The site on this target, an HTH gntR-type domain-containing protein from Mycoplasmatota, mixes greasy and polar chemistry. Its helices and loops present isoleucine, leucine and methionine beside histidine, arginine and aspartate, so a binder had to cover nonpolar surface while accommodating polar groups. Nothing was measured in the laboratory: the structures were predicted, and every effect was called by computation.

Target sequence: MRIKSHIEHLIHAGAFLEGEALPSVRKIALDMGVNPNTVMKSYQSLERDGLIEIIPKKGAFVKSFQSINHPKLKELDSIINQLKLDYSSDDIIKYIQSLLGGNKK

Starting nanobody (VHH): QVQLVEYGGGSVQAGGYLRLSCVASGSDFEFFSLGWYRQAPGKERELVASITAGGSTNYADSVKGRFTISRDNAKNTVYLQMNSLKPEDTAVYYCAAEGLFAPNEDYWGQGTQVTVSS

Here is the predicted structure of the unmutated complex.
Amino acid sequence: MRIKSHIEHLIHAGAFLEGEALPSVRKIALDMGVNPNTVMKSYQSLERDGLIEIIPKKGAFVKSFQSINHPKLKELDSIINQLKLDYSSDDIIKYIQSLLGGNKK
Amino acid sequence: QVQLVEYGGGSVQAGGYLRLSCVASGSDFEFFSLGWYRQAPGKERELVASITAGGSTNYADSVKGRFTISRDNAKNTVYLQMNSLKPEDTAVYYCAAEGLFAPNEDYWGQGTQVTVSS
């Protein structure tokens, strides 16, 4: 939800060191005035996406972008290499930027 | 990633009042704790009031009962209502924001002058 997307943005922007702990679910719930389950569900969703690892009784830890082994990133590597046969890097970058930033309202 | 701009500073007589505003831009305001700090000439910057993302407040002893911090997430704004102003409240007042998740996610405004004359 909004917690998930906010943390995802911070991870991709390099706001965390590899392996850095996220604040505890309890601390965030207290600071935001929300149910701990709301925070936990967001952390669990980030873990399903491969962005963090939740270690029971120890906490939630951020994976660096370079160490993230998401299957879709591997597919993206292959697609990008294929596109480079026909398009310049600048063209590919511009297209990707339009997909990520265009028409989000 | 967050830019903070303070408004509402000025000169008033002792016993008067001012309302400061701090408008945030850039990032998701709801994921920040915010505070007002002040610095008089030759003194260290001190916390005046703070408010968590969930709305819990804290005040320096010197301003309790006179100052009120509040926030409006829809307007990305934090306020400081300053009543019963004293000459010792004269300072540059700074808005600050601290991110809830990432370390070193601290942002500061440029400050606004408050002058209370006796």

Numbering runs sequentially along each chain, without an antibody scheme. Each trial was built on and compared with the parent sequence, the best design up to that point.

## Trial 1: D28Y

D28Y rendered the binder far less potent at binding the target, as predicted. In the parent sequence, Asp28 of CDR1 lay against target His6 and hydrogen-bonded to it. Tyrosine exchanged a small carboxylate for a bulky ring, and no reliable complex emerged. Loss of the hydrogen bond may have contributed in this background.

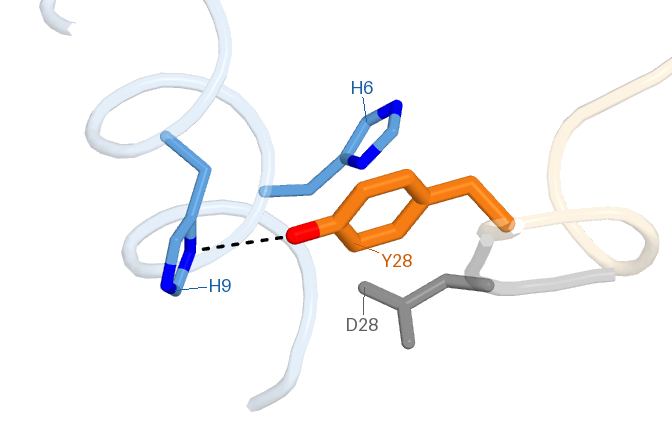
D28Y near target His6 and His9, with the old side chain gray, the new one orange and target residues blue. The close-ups each come from a single predicted structure, whose polar contacts are dashed; the description keeps to bonds found in a majority of the models.

## Trial 2: D28G, F31L, G54L

The model suggested that D28G, F31L and G54L together left affinity much lower than before. The replacements removed the Asp28 side chain, shrank CDR1 Phe31, which had rested on target Arg2, Ile3, His6 and Met32, and added bulk at CDR2 Gly54, whose backbone had hydrogen-bonded to that of target Asp31. The binding mode was uncertain, and their effects could not be separated.

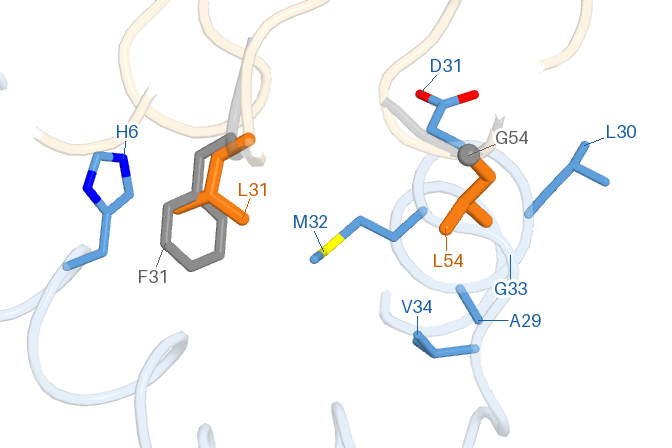
F31L and G54L overlaid on the parent pose, near target His6, Asp31 and Met32.

## Trial 3: D28Y, F101W

The D28Y/F101W variant showed sharply reduced predicted binding. Phe101 of CDR3 had occupied a largely nonpolar patch formed by target Ile3, His6, Ile7, Pro23 and Ile28. The variant could not be placed with confidence. Because D28Y alone had done the same, this revealed little about the larger tryptophan ring.

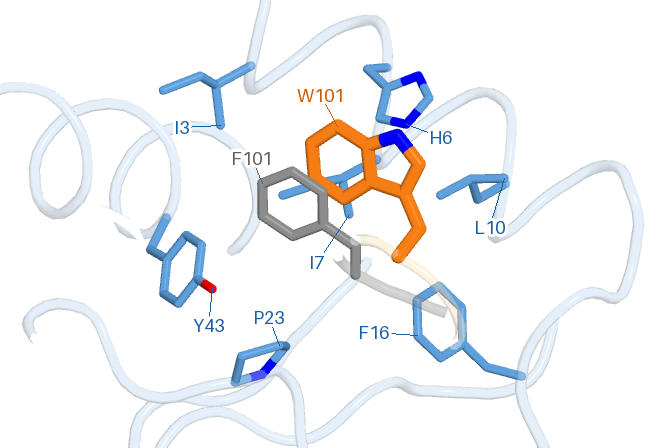
F101W overlaid on the parent pose, near target Ile3, His6, Ile7 and Pro23.

## Trial 4: D28M

The D28M variant was scored against the parent sequence, and its computed binding was judged far worse. Methionine is flexible but lacks the carboxylate that had engaged target His6, and again no dependable pose resulted. The starting design appeared to rely on that polar contact.

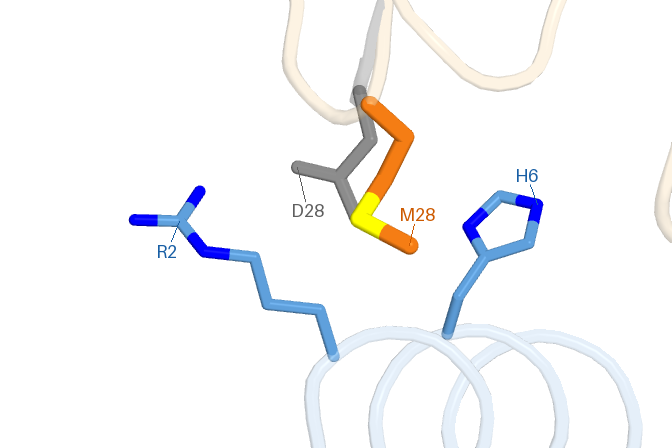
D28M overlaid on the parent pose, beside target Arg2 and His6.

## Trial 5: D28Y, A53P, L100I

Predicted binding by the D28Y/A53P/L100I variant surpassed that of the parent sequence, and all three replacements were carried forward. Binder Tyr28 gave up the hydrogen bond but spread over target Arg2, His6 and His9. In CDR2, Pro53 added target Asp31 to the Met32 contact that alanine had made. In CDR3, Ile100 kept leucine's contacts with target Asp31 and Met32 and also reached Ile28, while Pro103 lost touch with target Glu20.

Proline restricts the backbone and isoleucine branches close to it, so the two may have steadied the loops enough for the tyrosine to pack productively. No single replacement could be credited, but the effect of D28Y evidently depended on its companions.

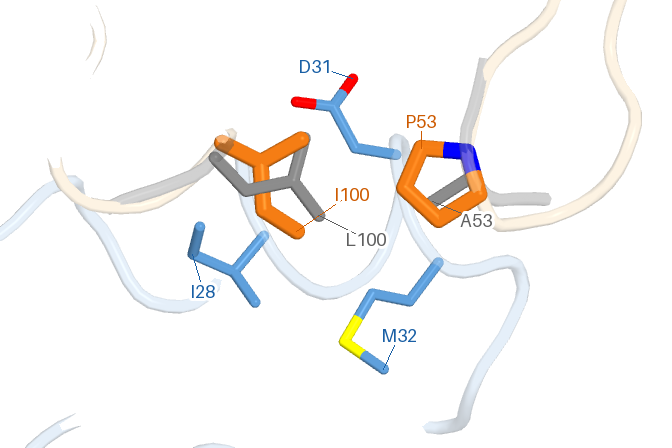
L100I and A53P with target Ile28, Asp31 and Met32.

## Trial 6: F31S

F31S was predicted to render the binder much less potent. Binder Phe31 had bridged target Arg2, Ile3 and His6 on one side and Met32 on the other. A small polar serine probably could not span that surface, and the model found no convincing complex.

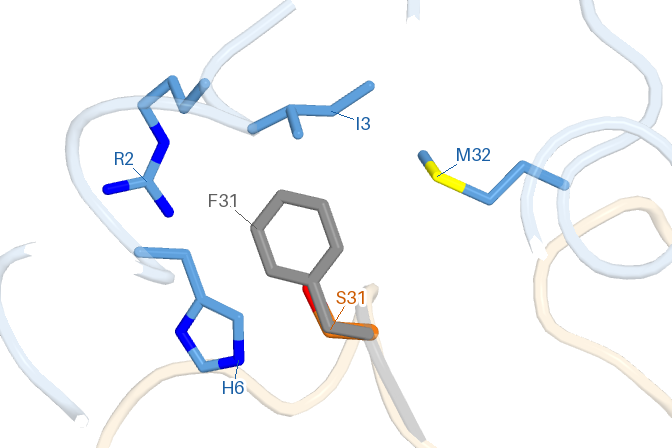
F31S overlaid on the parent pose, among target Arg2, Ile3, His6 and Met32.

## Trial 7: E105Y

The model suggested that E105Y left affinity higher than before, and it was retained. Glu105 of CDR3 had no persistent target contact in the parent sequence, whereas Tyr105 leaned on target Lys104, near the chain's end. An aromatic ring can cover the hydrocarbon part of a lysine, although such a peripheral contact was only a tentative explanation.

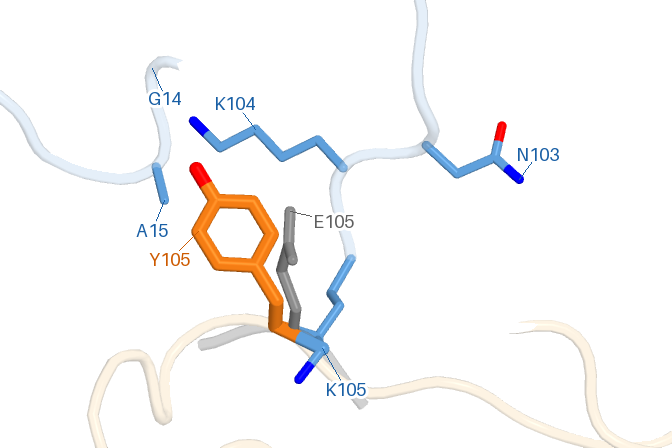
E105Y near target Ala15, Asn103, Lys104 and Lys105.

## Trial 8: F101W

The F101W variant showed greatly reduced binding in the prediction. Binder Phe101 had contacted target Ile3, His6, Ile7, Ile28 and Tyr43. Tryptophan hydrogen-bonded to Tyr43, kept the other partners and extended to Leu10, Phe16, Pro23 and Met32. These contacts did not explain the loss, and showed that a wider footprint need not be favorable.

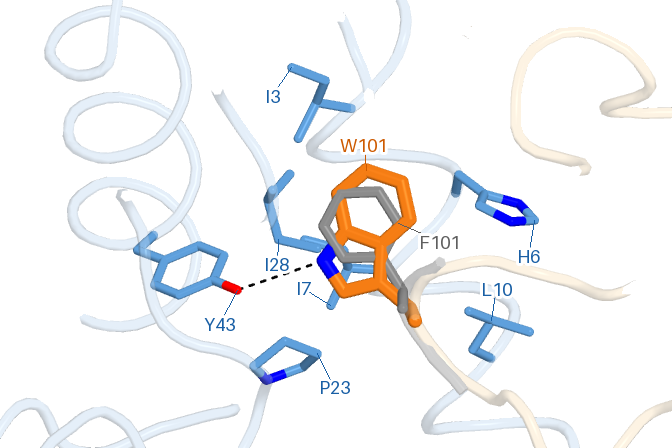
F101W among target Ile3, His6, Ile7, Leu10, Pro23, Ile28 and Tyr43.

## Trial 9: Y107H

When the Y107H variant was scored against the parent sequence, its predicted binding was judged worse. Neither ring at this CDR3 position touched the target consistently, so the contacts offered no explanation. An indirect effect on loop shape was possible.

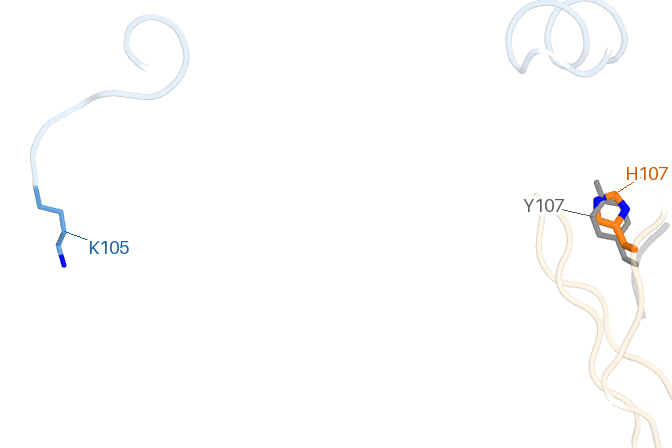
Y107H with target Lys105.

## Trial 10: F31Y, G54P, I100Y

Modelled binding by the F31Y/G54P/I100Y variant trailed far behind that of the parent sequence. The binder gained a hydroxyl on the ring packed against target Ile3 and Met32, lost the backbone NH of Gly54 beside target Asp31, and carried a large ring where Ile100 had fitted. Any of these could have accounted for the lack of a trustworthy pose.

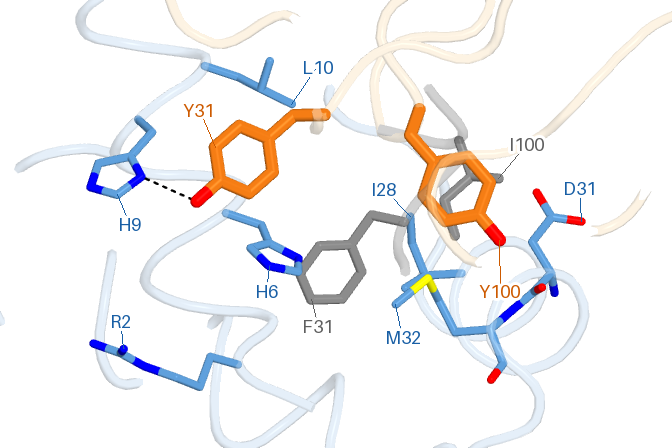
I100Y and F31Y with target residues including His6, Ile28, Asp31 and Met32.

## Trial 11: F101W, A102Q

F101W with A102Q rendered the binder more potent in the model, and both were carried forward. Binder Trp101 kept the phenylalanine's partners, added target Pro23 and hydrogen-bonded to target Tyr43, which a phenyl ring cannot do. In CDR3, Gln102 packed against target Leu10, which alanine had only grazed.

Compared with trial 8, the tryptophan no longer contacted target Leu10, Phe16 or Met32. Glutamine may therefore have taken up the space by Leu10 and seated the indole differently. It made the difference when tryptophan was present, but was not tested alone.

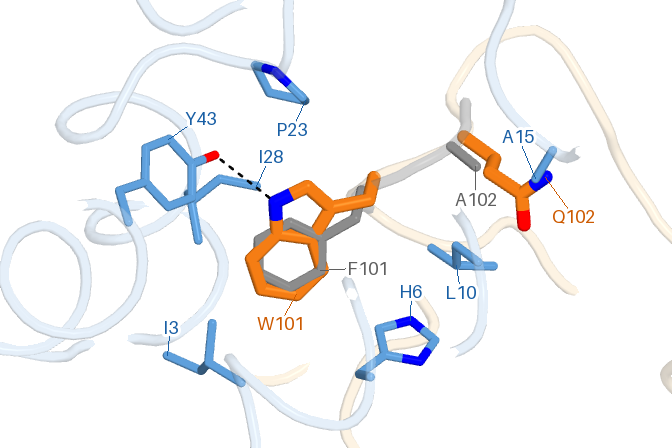
F101W and A102Q with target residues including Leu10, Pro23, Ile28 and Tyr43.

## Trial 12: E30S, G54K, Q102F

The model suggested that E30S, G54K and Q102F left affinity far lower than before. Serine removed the charge behind the salt bridge from CDR1 Glu30 to target Arg2, lysine added a long side chain at binder Gly54, and phenylalanine put a rigid ring where Gln102 had met target Leu10. With no settled pose, the cause remained unresolved.

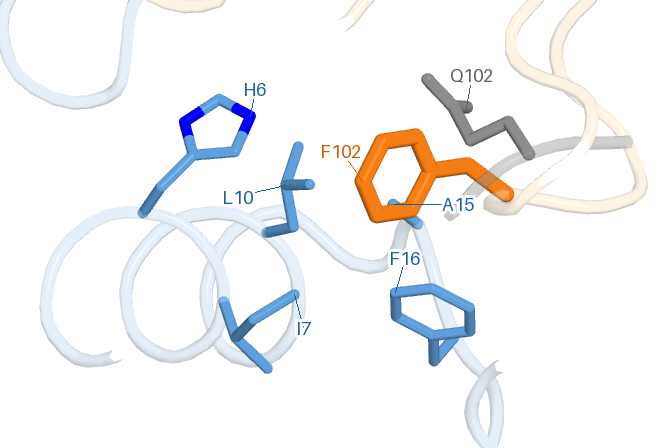
Q102F near target His6, Ile7, Leu10, Ala15 and Phe16.

## Trial 13: G54S

The G54S variant showed a large drop in predicted binding. Binder Ser54 merely brushed target Leu30 through Gly33, and the backbone hydrogen bond to target Asp31 disappeared. Binder Thr52 also lost its hydrogen bond to the Asp31 backbone, Pro53 left Asp31, and Ile100 left target Ile28. New contacts from Trp101 to target Leu10, Asp31 and Met32 did not compensate. This close approach probably required glycine's small size or backbone freedom.

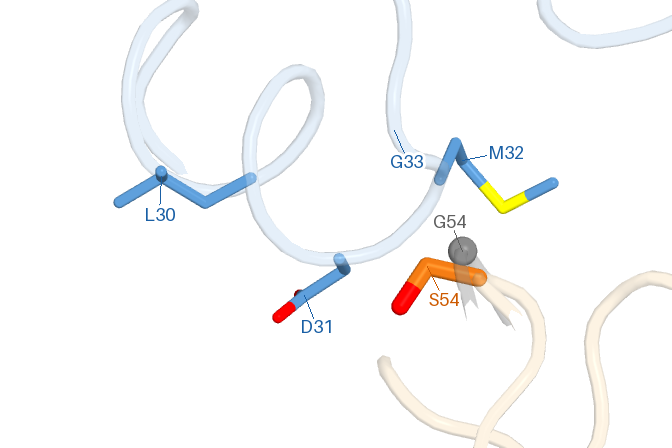
G54S beside target Leu30, Asp31, Met32 and Gly33.

## Trial 14: I100L

Scored against the parent sequence, the I100L variant was judged far worse in computed binding. Binder Leu100 kept target Asp31 but lost Ile28 and Met32, and the binder shifted. Its Thr52 and Pro53 disengaged from Asp31 and its Tyr28 from target Arg2, while Trp101 gained contacts with Asp31 and Met32. Since the two side chains are isomers, shape apparently mattered more than hydrophobicity. This reversal supported a role for isoleucine in trial 5, albeit in a later background.

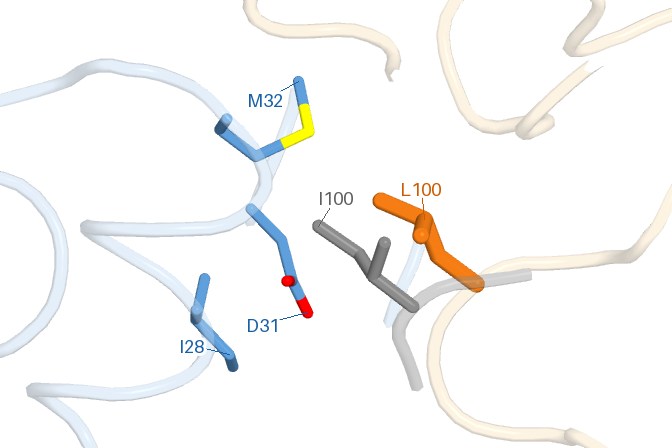
I100L with target Ile28, Asp31 and Met32.

## Trial 15: Y28Q, E30W, F31L

Predicted binding by the Y28Q/E30W/F31L variant fell well short of that of the parent sequence. CDR1 lost the tyrosine lying along target Arg2, Ser5, His6 and His9, the charge paired with Arg2, and the ring reaching Met32. No credible complex was obtained, and the loss could not be assigned to one position.

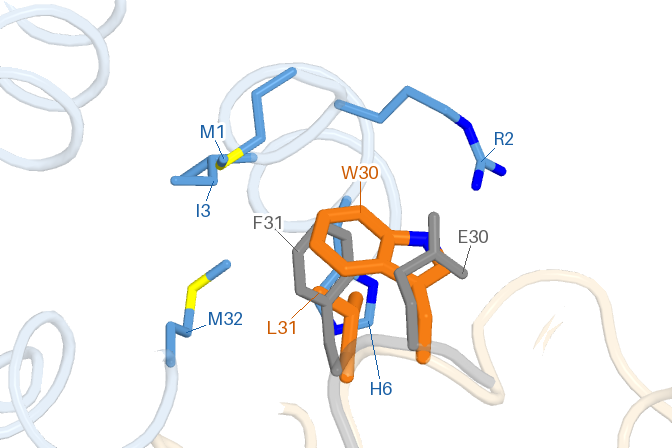
E30W and F31L overlaid on the parent pose, near target Arg2, Ile3, His6 and Met32.

## Trial 16: P53V, G54R, W101I

P53V, G54R and W101I were predicted to render the binder far less potent. Binder Val53 made only faint contact with target Asp31 and Met32. Arg54 lay over those residues and Gly33, but the hydrogen bonds from binder positions 52 and 54 to the Asp31 backbone were gone. Ile101 gained target Leu10 and Phe16 while losing Ile3, Pro23 and Tyr43. The pose moved, and a new hydrogen bond from binder Tyr28 to target Ser5 did not offset the combined changes.

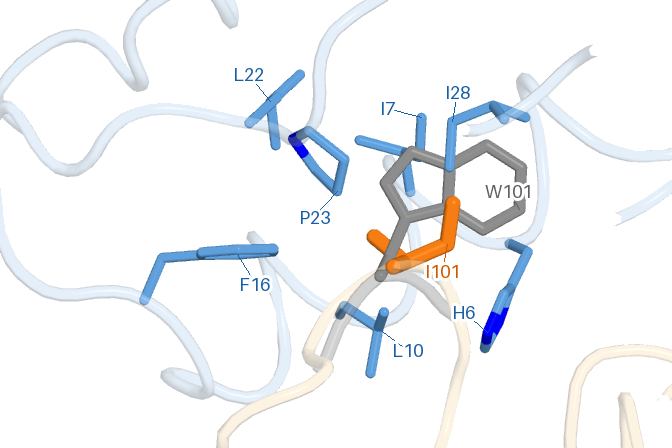
W101I among target His6, Ile7, Leu10, Phe16, Leu22, Pro23 and Ile28.

## Overall result

The best design came from trial 11 and carried D28Y, A53P, L100I, F101W, A102Q and E105Y. Its predicted binding was far better than that of the starting design, and its interface was modelled with confidence. The contact between binder Tyr105 and target Lys104 was not part of that final interface.

Final sequence: QVQLVEYGGGSVQAGGYLRLSCVASGSYFEFFSLGWYRQAPGKERELVASITPGGSTNYADSVKGRFTISRDNAKNTVYLQMNSLKPEDTAVYYCAAEGIWQPNYDYWGQGTQVTVSS

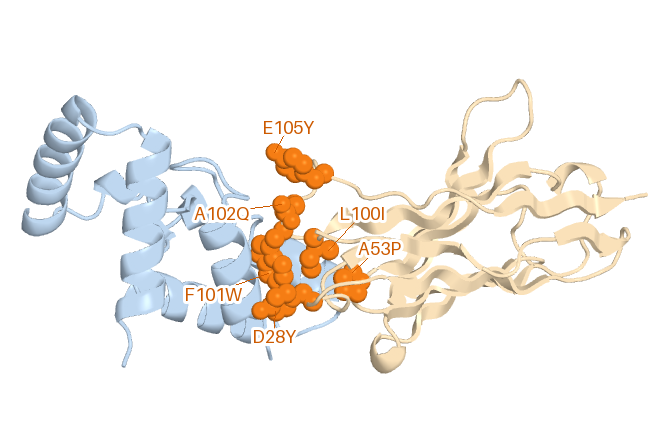
The final complex, with the target pale blue, the binder pale orange and side chains that differ from the start as orange spheres.

## What the predictions favored

In CDR1, the predictions favored aromatic cover for the target helix around His6. Binder Phe31 spanned target Ile3 and Met32, and Tyr28 was accommodated once Pro53 and Ile100 were present. Acidic Glu30 paired with target Arg2, although it was never replaced alone.

Around target Asp31, they favored a compact CDR2, with Thr52 and Gly54 hydrogen-bonding to the target backbone and Pro53 packing alongside. In CDR3, they favored beta-branched Ile100 against target Ile28 and Met32, and Trp101 in the nonpolar patch by target Tyr43, provided Gln102 accompanied it.

The changes to avoid were any side chain at binder position 54, a small polar residue at 31, leucine at 100 in the final background, and histidine at 107. Tyr28 and Trp101 were unfavorable when introduced alone, so both were best treated as parts of a combination.